Side-chain replacements in a minibinder against FlgC

The binder covers a long, mostly helical surface of FlgC, a rod protein of the bacterial flagellar basal body. Methionines and other hydrophobic side chains lie along this surface among charged and polar ones, and the 85-residue binder faces them with helices 1 and 3.

Target sequence: MRIGSLADAMRYSATGLTAERSRMDVISTNLANANSIARKGEEGYRRRLVSLTSTESGVAIESIKPDMKTAFQEKYEPGHDYANDRGYITMSNIDPISEMVDMIGASRAYEANIAAFNTAKGMQNSALQIGKA

Starting design: QNLEEILEQIKKDMLKLFKKLLEKNGIKIEDYKKEIEDFEKSFEKIHKKIKESEGEDLIKALREAVKLFISLQDIVKEVVNKQLQ

Modelled complex:
């Protein structure tokens, strides 16, 4: 095994940390918009979905796309300026609990990348110890 | 569905792995004592808010928690990047 290939493994793991940080930024943005209220006749804020991909240089963001499948939440607020004729306001299609479940997934992927980095670093250190003797 | 327990588990797991990262790379935990203590204090405040909050205030507290976890990740990334140089 070459020491250079261990350094490549460490860099691969590091890209995963960057990718998962970006995923958490999107979760934070979704949470910030979860209770936004659409103006009368307008669509609500749509949850952003992150897709990751593997490349030769590591993990990268493939896409950040609006969630076109989940229906907007509606709330009965007949006195609200933005309420429709039935008394309902349109909100986002973001469920805060679902966002925190996604956070669990991002946290688990983050942990896996740290573990992979530590393993590669340990193997690199062992290979270098042979060279020092 | 207990958000409080989910957040506590994420916090514990992130801190455990950060400390392990430091150990595996020959870095003393004491060099990051302030950062770890500040993170834990901030988490306890946010965790209490989540327990006591509903609606808009709960969402704000959840976003604060996500931002806090991101801040620890930024520290981890800095450590990782230094080890690559």
């Amino acid at each position: 095994m070459r020491i250079g290939s261990l350094a490549d493994a460490m860099r691969y793991s590091a890209t995963g940390l960057t990718a998962e940080r970006s995923r958490m930024d999107v979760i934070s943005t979704n949470l910030a918009n979860a209770n936004s209220i659409a103006r009368k006749g307008e669509e609500g804020y749509r949850r952003r979905l992150v897709s990751l991909t593997s490349t030769e240089s590591g993990v990268a963001i493939e896409s950040i796309k609006p969630d076109m499948k989940t229906a907007f939440q509606e709330k009965y607020e007949p006195g609200h300026d933005y309420a429709n004729d039935r008394g309902y306001i349109t909100m986002s299609n973001i469920d805060p609990i679902s966002e925190m479940v996604d956070m669990i997934g991002a946290s688990r992927a983050y942990e896996a990348n740290i573990a992979a980095f530590n393993t590669a670093k340990g193997m690199q250190n062992s290979a270098l110890q042979i060279g020092k003797a | 569905q207990n958000l409080e327990e989910i957040l506590e588990q994420i916090k514990k797991d992130m801190l455990k792995l950060f400390k392990k990262l430091l150990e595996k790379n020959g870095i003393k935990i004491e060099d990051y004592k302030k950062e770890i203590e500040d993170f834990e204090k901030s988490f306890e405040k946010i965790h209490k808010k989540i327990k006591e909050s509903e609606g808009e205030d709960l969402i704000k507290a959840l976003r604060e928690a996500v931002k806090l976890f991101i801040s620890l990740q930024d520290i981890v990334k800095e450590v990782v990047n230094k080890q690559l140089q």

All structures and effects on binding described here are computed, not measured. Each variant is made from and compared with the baseline, the best design up to that point. Replacements are always in the binder.

1. The variant with L17→V and L62→R is predicted to lose much of its affinity. In the baseline, L17 on helix 1 rests against target E111, and L62 on helix 3 against target M100. The variant cannot be placed reliably on the target. A charge beside methionine is a plausible cost, but the two replacements are not separated here.

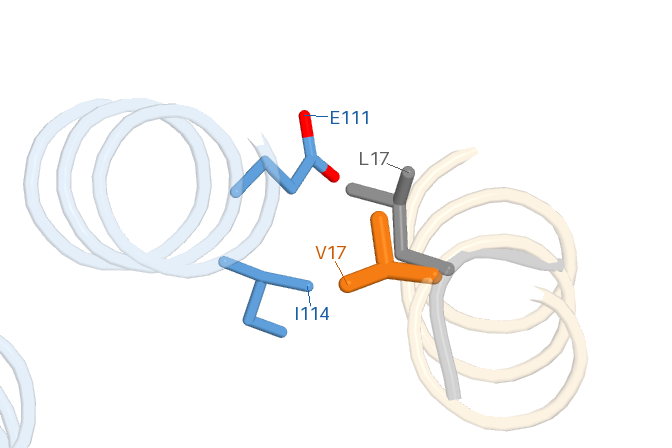
L17→V overlaid on the baseline pose near target E111 and I114, with the old side chain gray, the new one orange and target residues blue. Throughout, dashed lines are the polar contacts of just the one model drawn; the description keeps to bonds found in a majority of the models.

2. Introduced together on helix 3, I59→F and R63→L produce a large loss in predicted binding. I59 normally touches target P96, while R63 hydrogen-bonds to target S28 and lies against A32. No dependable bound structure emerges. The phenyl ring may be too bulky for its site, though either replacement could contribute.

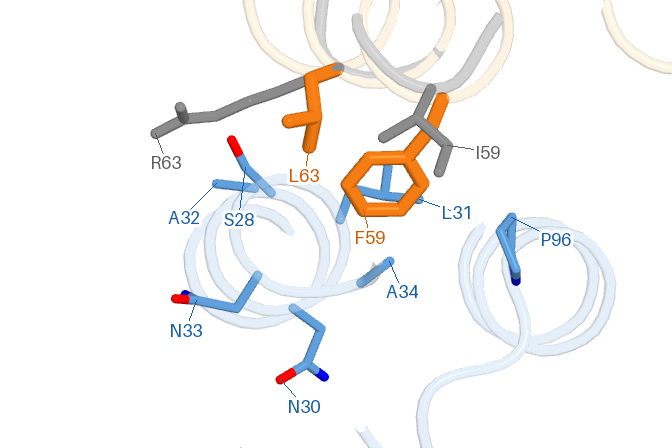
I59→F and R63→L overlaid on the baseline pose, with target S28, L31, A32 and P96.

3. With Q9→Y and D13→H on helix 1, modelled binding deteriorates sharply. Q9 only grazes target R108, whereas D13 forms a salt bridge with it, despite the nearby negative charge of target E111. The new contacts are uncertain, but histidine cannot supply the carboxylate that pairs with arginine, which may account for part of the loss.

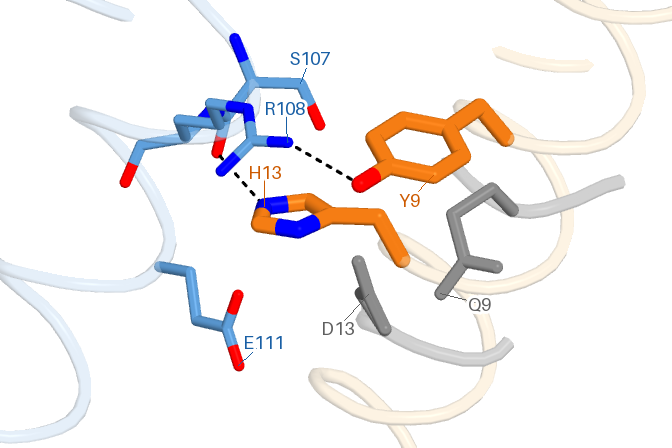
Q9→Y and D13→H beside target S107, R108 and E111.

4. L84→F is expected to make the binder inferior to the baseline. L84, at the end of helix 3, sits against target M10 and R11. A rigid ring may fit there less well than leucine, although the variant's placement is too uncertain to confirm this.

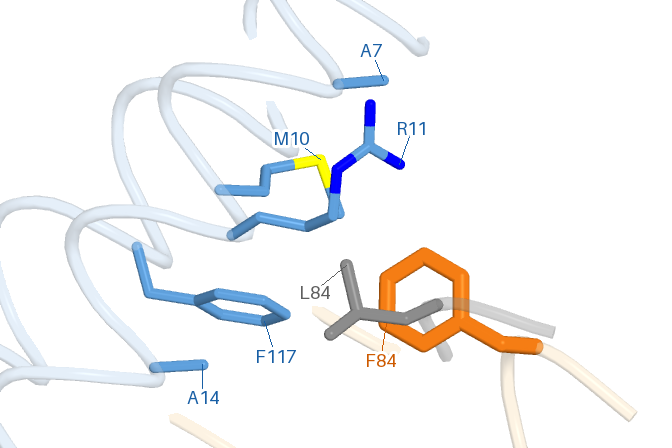
L84→F superimposed on the baseline pose near target M10, R11 and F117.

5. The variant carrying N25→W and V76→A is predicted to lose affinity. N25 on helix 1 meets target K121, and V76 on helix 3 meets target Y110 and I114. Tryptophan could crowd a polar site, and alanine could leave hydrophobic surface uncovered. Without a reliable complex, both explanations remain open.

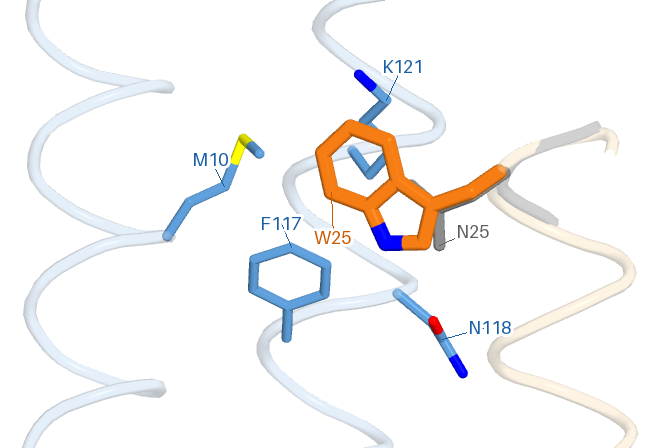
N25→W superimposed on the baseline pose near target F117, N118 and K121.

6. Introduced into helix 3, V66→W produces a loss in computed binding. Valine nestles among target S28, M100 and M103. Where the tryptophan settles is unclear, but its much larger side chain probably exceeds the available space.

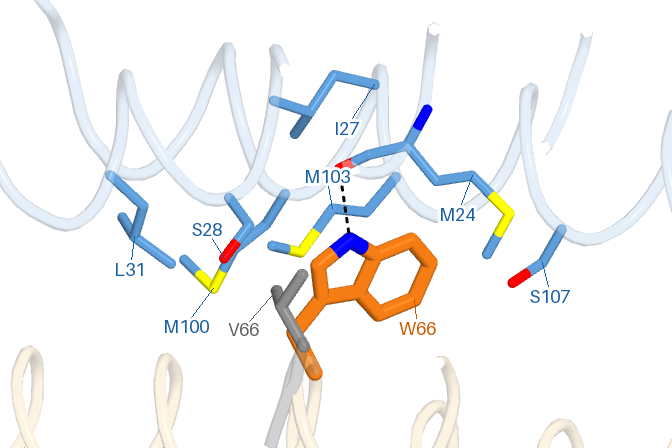
V66→W among target S28, L31, M100 and M103.

7. For R63→K, predicted binding deteriorates. The baseline arginine hydrogen-bonds to both the side chain and backbone of target S28. Lysine keeps the charge but yields no trustworthy complex. It may pay the cost of shielding that charge from water with less compensation from hydrogen bonds.

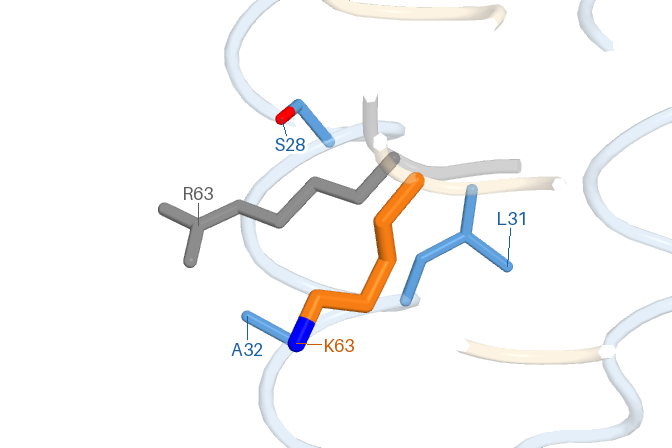
R63→K beside target S28, L31 and A32.

8. I70→E is expected to leave the binder far inferior to the baseline. I70, midway along helix 3, lies across target R21, M24 and D25. The variant's contacts are unresolved. Glutamate presumably gives up hydrophobic cover of M24 and repels D25, outweighing any attraction to R21.

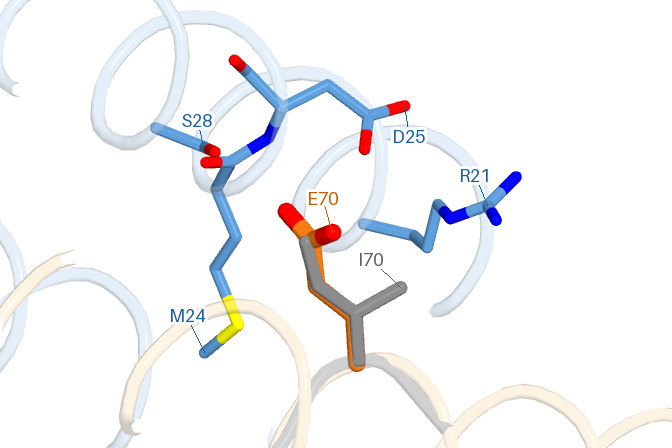
I70→E overlaid on the baseline pose with target R21, M24 and D25.

9. The L21→Y variant is predicted to lose affinity. L21 on helix 1 contacts target I114 and F117, both hydrophobic. Tyrosine's larger ring and polar hydroxyl may suit this patch poorly, though no convincing bound arrangement is available to check.

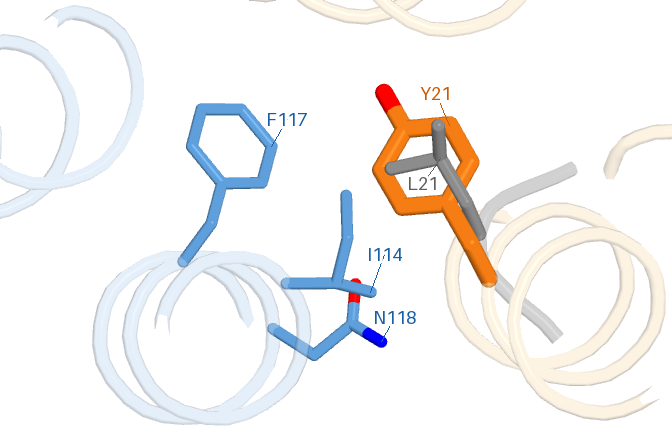
L21→Y near target I114, F117 and N118.

10. Introduced into the baseline, R63→V produces a large gain in predicted binding. Valine gives up the hydrogen bonds to target S28, keeps the contact with A32 and adds one with L31. Binder L62 now reaches target L31 too. Compact nonpolar packing appears to serve this patch better than a long charged side chain. R63→V is carried forward.

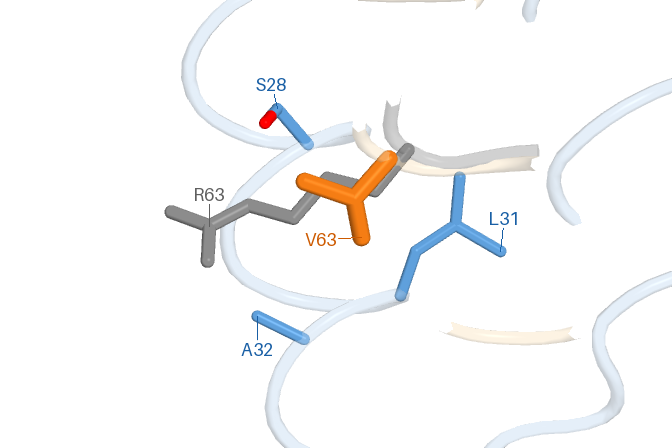
R63→V beside target S28, L31 and A32.

11. With K24→Q, modelled binding stays about the same. Lysine on helix 1 leans on target N118, and glutamine keeps that contact while adding a hydrogen bond. The bond may do little more than replace one to water. The baseline retains K24.

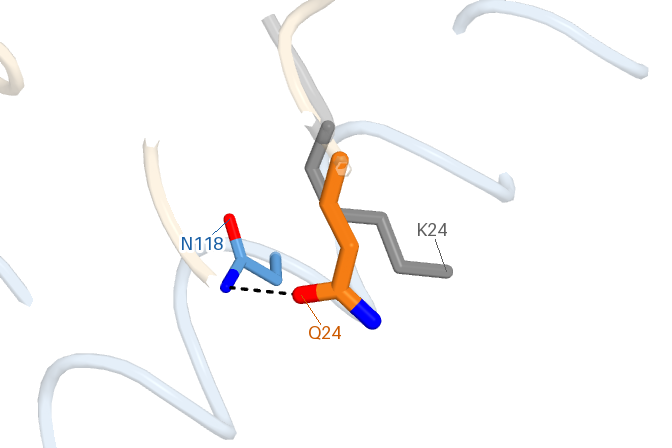
K24→Q next to target N118.

12. Together, L7→A and V76→M are expected to make the binder superior to the baseline. On helix 1, alanine loses L7's contact with target M100. M76 rests on target Y110, where valine touches both Y110 and I114. Elsewhere, binder D13 re-forms its salt bridge with target R108 and moves clear of E111, binder Q83 gains a hydrogen bond to target K121, and binder L21 leaves target F117. The benefit may come from this wider adjustment, and neither replacement can be credited alone. Both are carried forward.

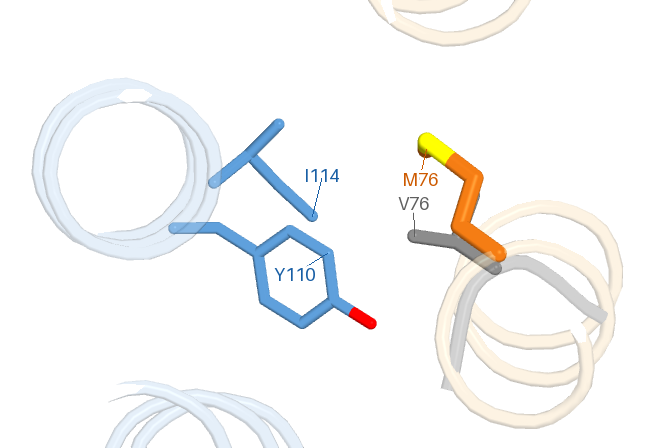
V76→M against target Y110 and I114.

13. The V80→S variant is predicted to lose a great deal of affinity. V80 on helix 3 covers target L17 and F117. Serine keeps F117, hydrogen-bonds to target N118 and makes a backbone hydrogen bond with K121, but no longer reaches L17. Binder K24, N25 and V66 also lose their packing against target N118, K121 and M100, respectively. The polar bonds apparently cannot repay the lost packing.

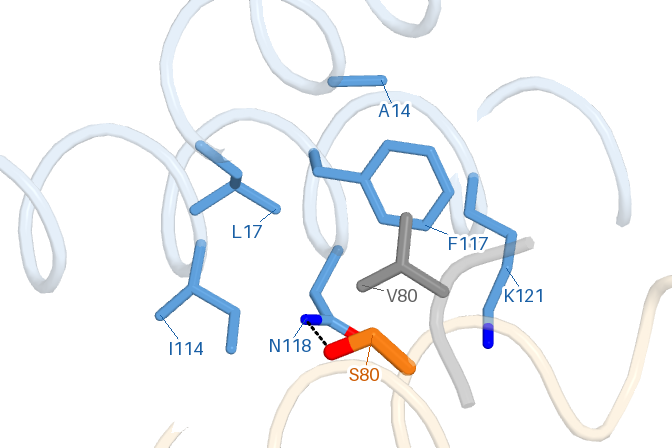
V80→S among target L17, F117, N118 and K121.

14. Introduced together, I59→T and Q83→M produce essentially no net change in computed binding. Threonine trades the contact with target P96 for a hydrogen bond to N35, in a target loop. At the other end of helix 3, methionine still touches target F117 and K121 but lacks glutamine's hydrogen bond to K121. The effects may be small or may cancel, and neither replacement is kept.

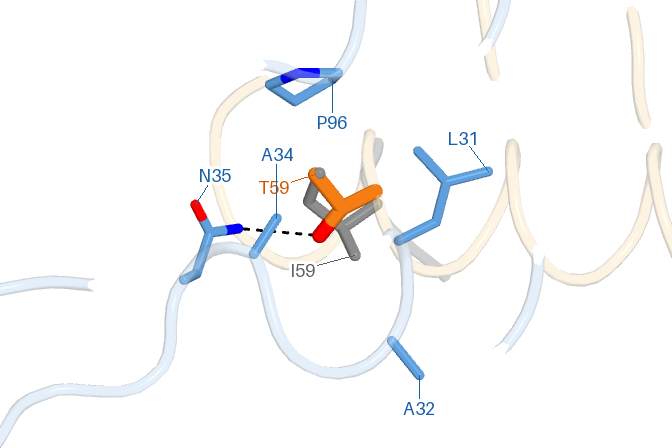
I59→T near target A32, N35 and P96.

15. For L17→A, predicted binding is roughly unchanged. Alanine keeps the contact with target E111 and loses I114. Binder D13 slips from target R108 toward E111, while binder M14 gains a backbone hydrogen bond with E111 and binder L21 returns to target F117. These shifts may offset one another, and L17 stays. Tolerance of a smaller residue here points to L62→R as the likelier problem in variant 1.

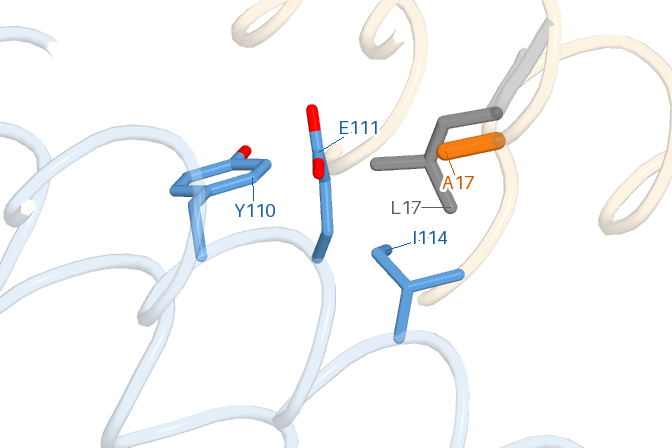
L17→A beside target Y110, E111 and I114.

16. Q73→A is expected to make the binder superior to the baseline. At this helix 3 position, both residues touch target M24 and Y110 and make a backbone hydrogen bond with Y110, so the local contacts do not explain the gain. A smaller side chain may let the helices settle differently: binder M14 now meets target S107, binder L17 meets target Y110, and binder V66 exchanges target M103 for L31. Q73→A is carried forward.

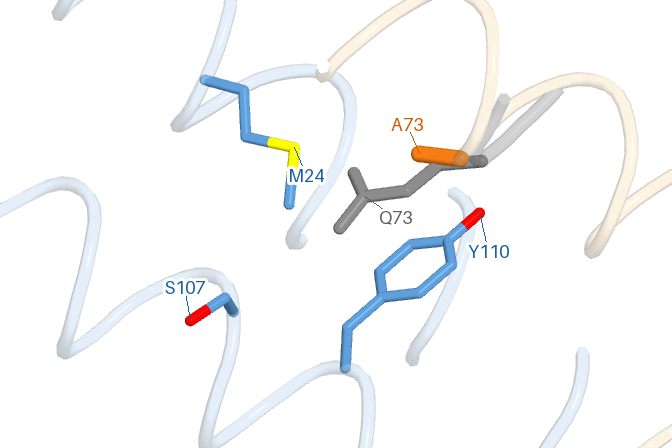
Q73→A with target M24, S107 and Y110.

17. The M76→L variant is predicted to keep about the affinity of the baseline. Methionine now lies against both target Y110 and I114, and leucine does the same, suggesting that either hydrophobic side chain fills the site adequately. M76 stays.

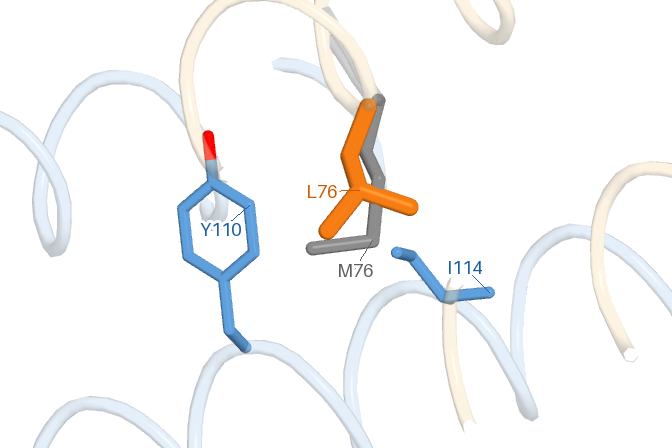
M76→L against target Y110 and I114.

The best design overall is variant 16, which carries L7→A, R63→V, Q73→A and V76→M. It is predicted to bind far better than the starting design, and its interface is modelled with confidence.

Final design: QNLEEIAEQIKKDMLKLFKKLLEKNGIKIEDYKKEIEDFEKSFEKIHKKIKESEGEDLIKALVEAVKLFISLADIMKEVVNKQLQ

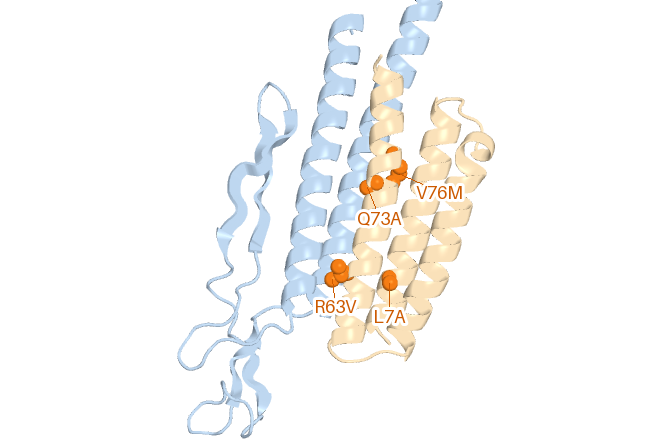
The final complex, with the target pale blue, the binder pale orange and the side chains that differ from the start shown as orange spheres.

Against FlgC, the predictions favor a hydrophobic stripe of modestly sized side chains along binder helix 3. L62, V63 and V66 cover the target patch around L31, A32 and M100. I70 and a small residue at 73 face target M24, methionine or leucine at 76 covers target Y110 and I114, and V80 and L84 extend the stripe to target L17, F117 and M10. Helix 1 adds leucine at 21 against target I114 and an acidic residue at 13 opposite target R108, while binder positions 17 and 24 allow some latitude.

The predictions disfavor large aromatics at binder positions 21, 66 and 84, long positive side chains at 63, glutamate at 70 and serine at 80. Along the stripe, they generally favor well-fitted nonpolar contact over extra hydrogen bonds.